# Residue replacements in a nanobody designed against pterin-4-alpha-carbinolamine dehydratase

Target, pterin-4-alpha-carbinolamine dehydratase: MSTLNQAHCEACSAGAPQVSEAELPELLRQIPDWNIEVRDSVMQLEKVFLFKNFKFALAFTNAVGEIAEAEGHHPGLLTEWGKVTVTWWSHSIKGLHRNDFIMAARTDEVAAKAEGRK

Starting nanobody, numbered sequentially along the chain: EVQLVESGGGLVQPGGSLRLSCAASGRAFSTYVMAWFRQAPGQEREFVAGINGKGRLTLYADSVRGRFTNSRDNSKNTLYLQMNSLRAEDTAVYYCAAKRGRIGYKSMDPDGLDYWGQGTLVTVSS

Predicted starting complex, target first:
């Protein structure tokens, strides 16, 4: 299995299968600070990032947006004062695809370089 | 609001098997992430296994992976832990625990669980 943070997203059509139940635990081990949450019956990856203020939270939000545009795969971003909640899921399959794990790992890389983290 | 009662503990020889049950009272069992933890004398509680509300995702501690199977029956409000190939180091009080919401390796921490059972003792000895 390739390292998630070095992989690139693949095209994901509406018919693509979700990550299998057997794969989920191992993929989660590569991004162990992420959780699986279910919203509206859709599994989503979720992680909360904390910052000193809104300025740093917004800067992080924009940096995640930039990698999302570069890969053509987009997250949920909820930015609050001192806090950004990032969710990854694949709309076309209403669930989790390997792309979501790739982008979660890339989000961690962005966070590691972000200023103003708590 | 949720009560958890473990059963099925006992004395078993190394290499043996044992099945633990956790009966849950209260509504909305299927909305809870359920977990097993264990505590040996003089040690802190350690994560054993977790399972999401629908039972489709199960996480295991490395020490039990391949030997233990965590499952749930939402129609009976019951969580199960099938323990095979038991070893002396598996000796501990086993606890059933529950929380709402998310499942992940780092979030399966004793402080993050909202409800706990009383525990059931498993002794693996010759």
């Amino acid at each position: 299995m390739s390292t998630l943070n070095q992989a690139h997203c693949e095209a994901c059509s509406a018919g693509a299968p979700q990550v299998s139940e057997a794969e989920l635990p191992e993929l989660l081990r590569q991004i162990p600070d992420w959780n699986i949450e279910v919203r509206d019956s859709v599994m989503q990856l979720e992680k909360v990032f904390l910052f000193k203020n809104f300025k740093f939270a917004l800067a992080f939000t924009n940096a995640v947006g930039e990698i999302a545009e570069a890969e053509g795969h987009h997250p949920g971003l909820l930015t609050e004062w001192g806090k950004v909640t990032v969710t990854w899921w694949s709309h076309s399959i209403k669930g989790l695809h390997r792309n979501d794990f790739i982008m979660a790992a890339r989000t961690d890389e962005v966070a590691a370089k972000a200023e103003g983290r708590k | 609001e949720v009560q958890l009662v473990e059963s099925g503990g006992g004395l078993v020889q190394p290499g043996g098997s044992l099945r633990l049950s956790c009966a849950a009272s209260g509504r909305a069992f299927s909305t809870y992430v359920m977990a097993w933890f264990r505590q040996a004398p003089g040690q802190e509680r350690e994560f054993v296994a977790g399972i999401n509300g629908k039972g489709r995702l199960t996480l295991y501690a490395d020490s039990v992976r391949g030997r233990f199977t965590n499952s749930r029956d939402n129609s009976k409000n019951t969580l199960y832990l099938q323990m095979n190939s038991l070893r002396a180091e598996d000796t501990a009080v086993y606890y059933c625990a529950a929380k709402r919401g998310r499942i992940g390796y780092k979030s399966m921490d004793p402080d993050g669980l909202d409800y706990w059972g009383q525990g059931t003792l498993v002794t693996v000895s010759s």

All structures, and all gains, losses and ties in binding, were computed rather than measured.

## 1. L57N, I103L and Y105H

The L57N/I103L/Y105H mutant showed far poorer predicted binding than the starting design, which remained the template. In the template's CDR2, L57 lay against target L24, P25 and I36. In CDR3, I103 formed a backbone hydrogen bond with target I36, while Y105 covered target P25, L28 and R29 and hydrogen-bonded to the P25 backbone. The mutant could not be placed reliably. More polar side chains may have suited this largely nonpolar patch poorly, but no replacement was isolated.

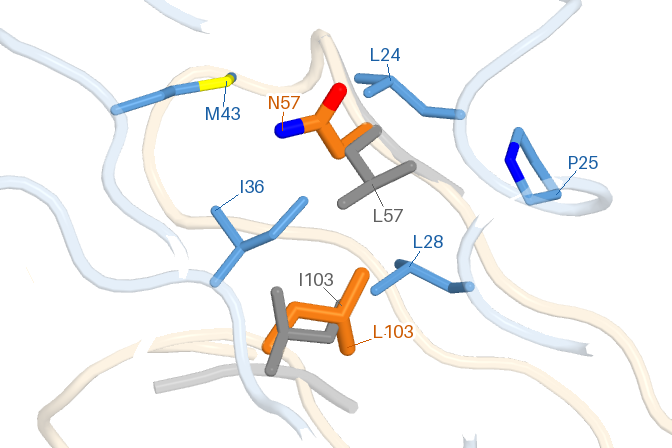
L57N and I103L overlaid on the template's pose, with old side chains gray, new ones orange and target L24, P25, L28, I36 and M43 blue. Here and below, any dashes link polar atoms that lie close in one sampled model; the text goes by what most predictions agree on, which may be fewer bonds.

## 2. L57T and S107G

With L57T and S107G in place, the binder was predicted to fall far short of the template. Threonine shortened the side chain facing target L24, P25 and I36, and glycine removed the hydroxyl of S107, a CDR3 residue that had hydrogen-bonded to target N35. Either loss could have mattered, but no dependable complex emerged to distinguish them.

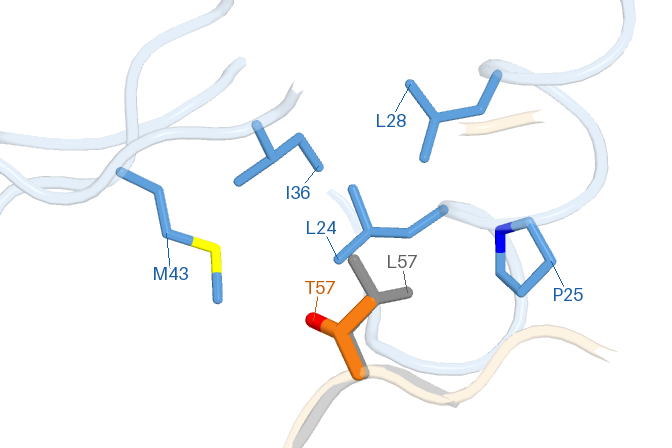
L57T overlaid on the template's pose, beside target L24, P25, L28, I36 and M43.

## 3. G104N

With G104N, the computed affinity rose, and this mutant became the template. G104 in CDR3 had hydrogen-bonded to target N35 through its backbone. Asparagine, whose amide can both donate and accept hydrogen bonds, kept that partner.

The binder also shifted. R56 traded a salt bridge with target E21 for a hydrogen bond to target S41, L57 moved from target L24 and P25 to M43, and L59 reached target L24. The gain may have come from the amide, the new seating or both.

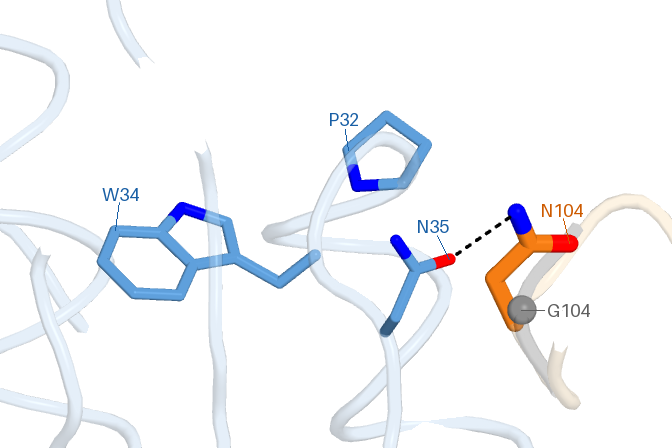
G104N with target P32, W34 and N35.

## 4. I103K and Y105T

The I103K/Y105T mutant showed much weaker predicted binding and was set aside. Y105 had rested on target L28, R29 and P32, a span that threonine probably could not cover. Lysine introduced a charge where the I103 backbone paired with target I36. Without a reliable bound structure, neither explanation could be checked.

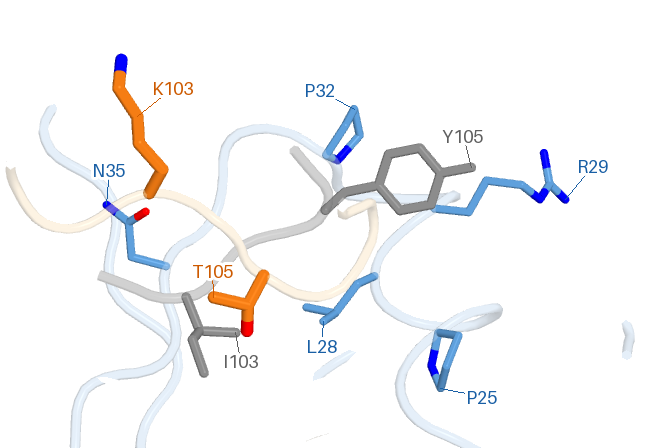
Y105T and I103K superimposed on the template's pose, near target P25, L28, R29, P32 and N35.

## 5. R56K, L57M and Y105D

With R56K, L57M and Y105D in place, the modelled binder greatly underperformed the template and had no well-defined position on the target. R56 had hydrogen-bonded to target S41, and L57 had touched target I36 and M43. Both of their replacements were conservative. Y105D was chemically the most drastic, putting a carboxylate where a ring had met target L28, R29 and P32, although its share of the loss was unknown.

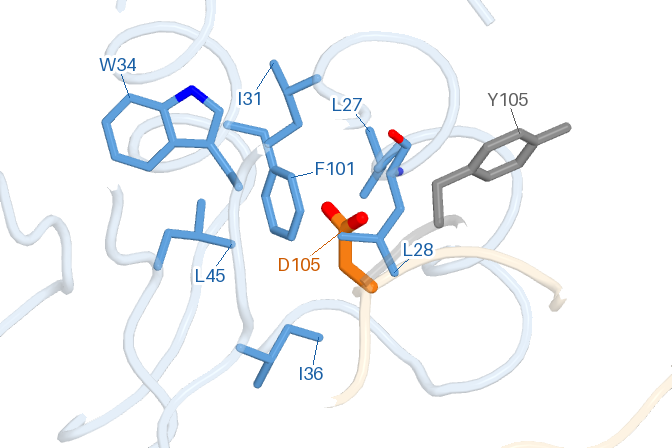
Y105D superimposed on the template's pose, with target residues including L28, I31, W34 and I36.

## 6. T31R, R102G and Y105R

With T31R, R102G and Y105R, the predicted affinity stayed about where it was, and the template was retained. R102 in CDR3 had lain against target N35 and E37 and formed salt bridges with target E37 and E46, but it also sat near the like charge of target R39. Glycine only grazed this strand. R105 kept contact with target R29 and P32 but not L28, and position 31 in CDR1 had no steady contact before or after.

Elsewhere, binder Y60 and R65 gained polar contacts with target E21, and R56 exchanged target S41 for V38. The gains and losses may have cancelled.

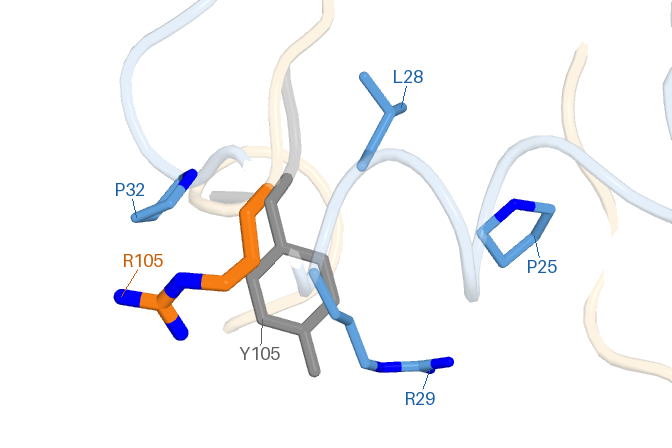
Y105R with target P25, L28, R29 and P32.

## 7. R102G and Y105R

The R102G/Y105R mutant showed far poorer computed binding than the template and yielded no trustworthy complex. It gave up the arginine that bridged to target E37 and E46, and it put a positive charge where the tyrosine had met target R29. Yet the preceding mutant had tolerated both replacements and differed only by T31R. The contacts did not explain why that residue mattered.

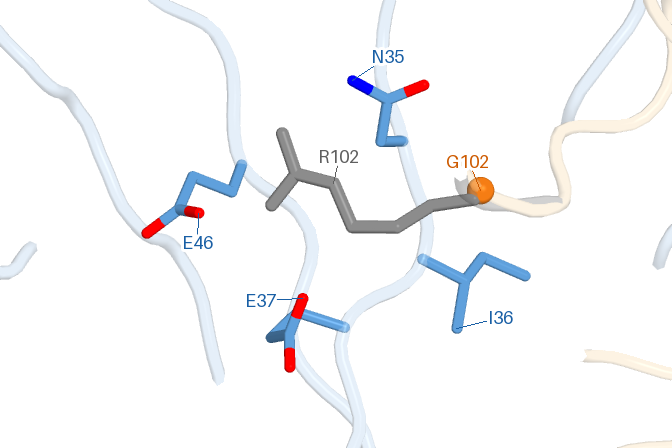
R102G laid onto the template's pose, beside target N35, I36, E37 and E46.

## 8. L57N, R102V and Y105W

With L57N, R102V and Y105W in place, the binder was expected to trail the template by a wide margin. Asparagine made the contact with target I36 and M43 polar, valine could not bridge to target E37 and E46, and tryptophan added bulk near target L28, R29 and P32. Any of these might have contributed, as the bound arrangement was uncertain.

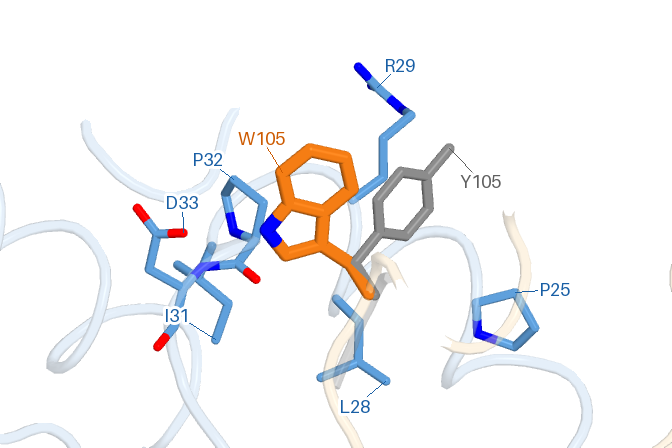
Y105W laid onto the template's pose, with target P25, L28, R29, I31, P32 and D33.

## 9. I103T and Y105G

With I103T and Y105G, the predicted affinity increased, and both joined N104 in the template. T103 preserved the backbone hydrogen bond with target I36. Position 105 lost its ring contacts but gained a backbone-to-backbone hydrogen bond with target P32.

Binder N104 now also lay against target P32, L59 reached target L28, and R65 hydrogen-bonded to the backbone of target E21. The R56 and L57 contacts with target S41 and M43, respectively, were lost. Glycine's small size and flexibility may have let CDR3 approach the target loop more closely, though the two replacements were not separated.

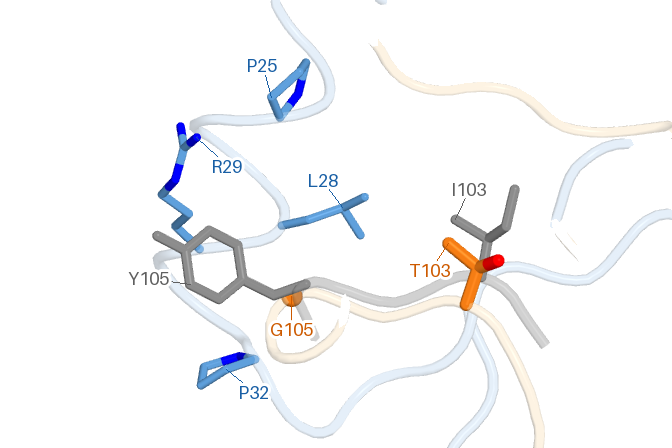
Y105G and I103T with target P25, L28, R29 and P32.

## 10. R56N, R102G and T103I

The R56N/R102G/T103I mutant showed better predicted binding and became the template. N56 settled against target V38, which arginine had only brushed. The restored I103 kept the backbone pairing with target I36. G102 gave up the salt bridges to target E37 and E46 but also removed a positive charge near target R39. Those bridges were apparently dispensable in this setting, although no single replacement could be credited with the gain.

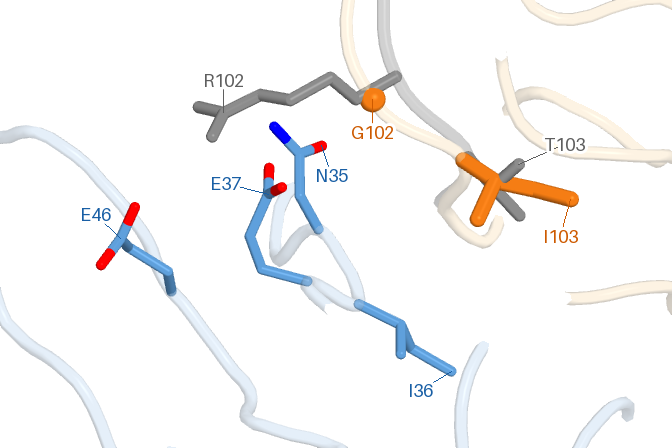
R102G and T103I with target N35, I36, E37 and E46.

## 11. G102Y and I103T

With G102Y and I103T in place, the binder was predicted to perform far below the template, and its placement was unresolved. G102 had skimmed target N35 and E37, next to the backbone bond between I103 and target I36. Because T103 had been accommodated earlier, crowding by tyrosine seemed the likelier cause, but threonine might also have been less suitable in this template.

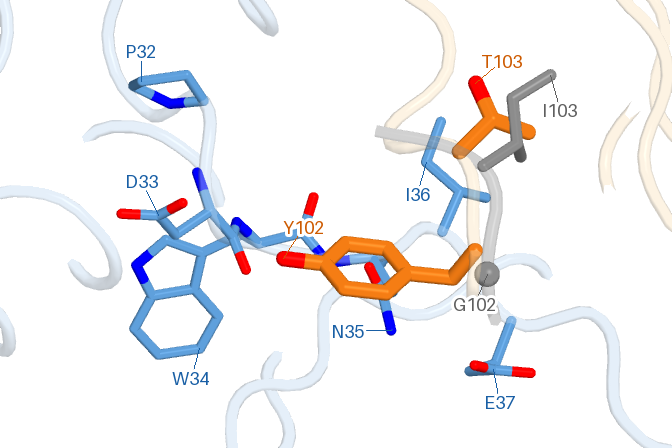
G102Y and I103T overlaid on the template's pose, along target P32 to E37.

## 12. G105L

With G105L, the computed affinity fell sharply, so glycine was kept. Leucine touched target L28, R29 and P32, as tyrosine once had, but the backbone hydrogen bond from position 105 to target P32 disappeared. Binder L59 left target L28 for E21, and L57 regained target M43. R65 gained a salt bridge to target E21 while losing its hold on that residue's backbone and on target A22. This single replacement suggested that close backbone approach was worth more here than added nonpolar surface.

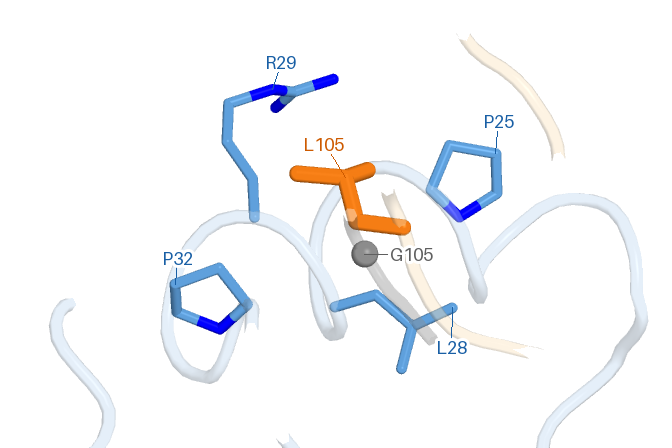
G105L with target P25, L28, R29 and P32.

## 13. I103T and G105V

The I103T/G105V mutant showed much poorer modelled binding than the template and gave no credible bound structure. The original residues had both bonded through their backbones, I103 to target I36 and G105 to target P32. Beta-branched valine restricts the backbone and may have hindered the approach to P32, consistent with G105L. A contribution from T103 could not be excluded.

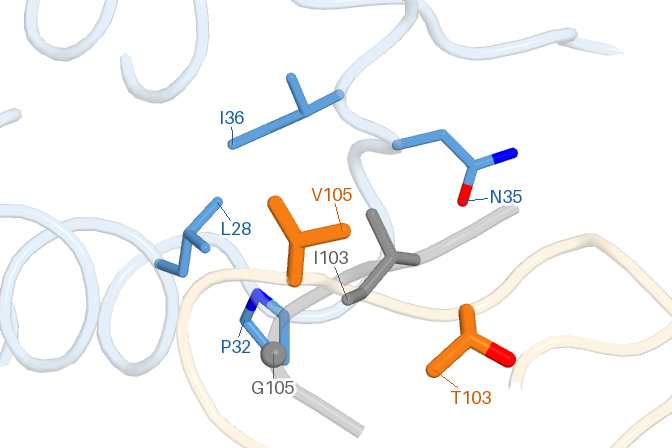
I103T and G105V superimposed on the template's pose, near target L28, P32, N35 and I36.

## 14. N52L, L57I and N104D

With N52L, L57I and N104D in place, the binder was predicted to lag far behind the template. Position 52 made no steady contact in either form. I57 extended from target I36 to V38 and M43, and binder Y60 reached target E21.

However, D104 only skirted the target, losing the N35 hydrogen bond and the close fit against P32. Binder K106 also lost its backbone bond to target P32. Aspartate is charged and lacks the amide's hydrogen-bond donor, which plausibly loosened CDR3, although N104D was not tested alone.

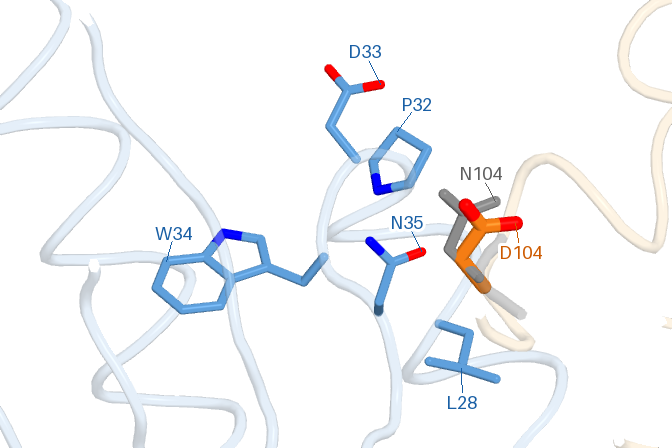
N104D with target L28, P32, D33, W34 and N35.

## 15. L57R, L59F and N104L

With L57R, L59F and N104L, the expected affinity dropped steeply, leaving the template unchanged. Arginine brought charge to the contact with target I36, phenylalanine enlarged the side chain facing target L24 and L28, and leucine removed the amide beside target N35. The mutant could not be positioned with confidence, so these possible causes remained entangled.

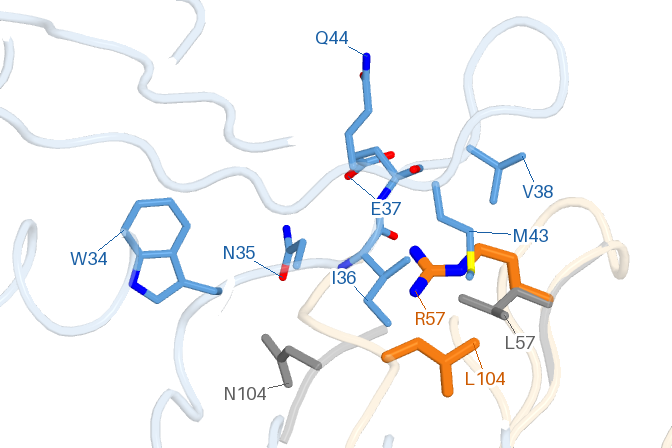
L57R and N104L laid onto the template's pose, with target W34 to V38, M43 and Q44.

## Final design and target preferences

Mutant 10 was the best design overall, with far better predicted binding than the start and a confidently modelled interface. It carried R56N, R102G, G104N and Y105G.

Final sequence: EVQLVESGGGLVQPGGSLRLSCAASGRAFSTYVMAWFRQAPGQEREFVAGINGKGNLTLYADSVRGRFTNSRDNSKNTLYLQMNSLRAEDTAVYYCAAKRGGINGKSMDPDGLDYWGQGTLVTVSS

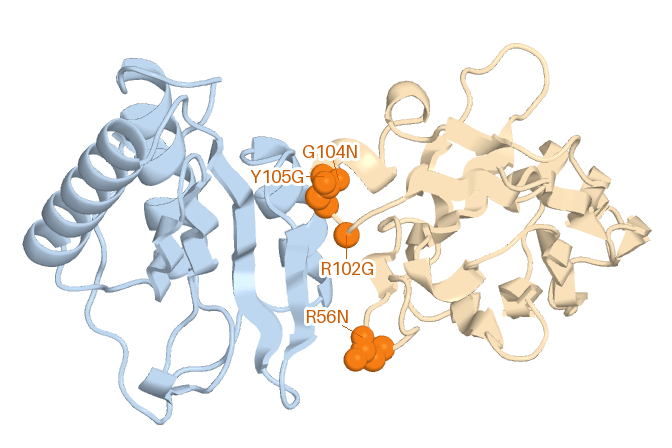
The final complex, with the target pale blue, the binder pale orange and side chains that differ from the start as orange spheres.

The predictions favored a CDR3 that held the target largely through its backbone, with I103 bonded to target I36, and G105 and K106 to target P32. Asparagine at 104, bonded to target N35, and glycine at 105 had the clearest support, each from a single replacement. A positive side chain at 106 complemented target D33, while glycine sufficed at 102 in the final setting.

Around this core, the favored design set aliphatic side chains on the target's strand and helix: L57 on target I36, L59 on target L24 and L28, and M108 on target P25 and R29. Binder N56 met target V38, and framework R65 engaged target E21 and A22. R65, K106 and M108 were never varied, so their roles rested on modelled contacts alone.

The predictions argued against leucine, and probably valine, in place of G105. With less certainty, because the replacements came in combination, they also disfavored aspartate or leucine at 104, an aromatic ring at 102, and polar or charged residues at 57.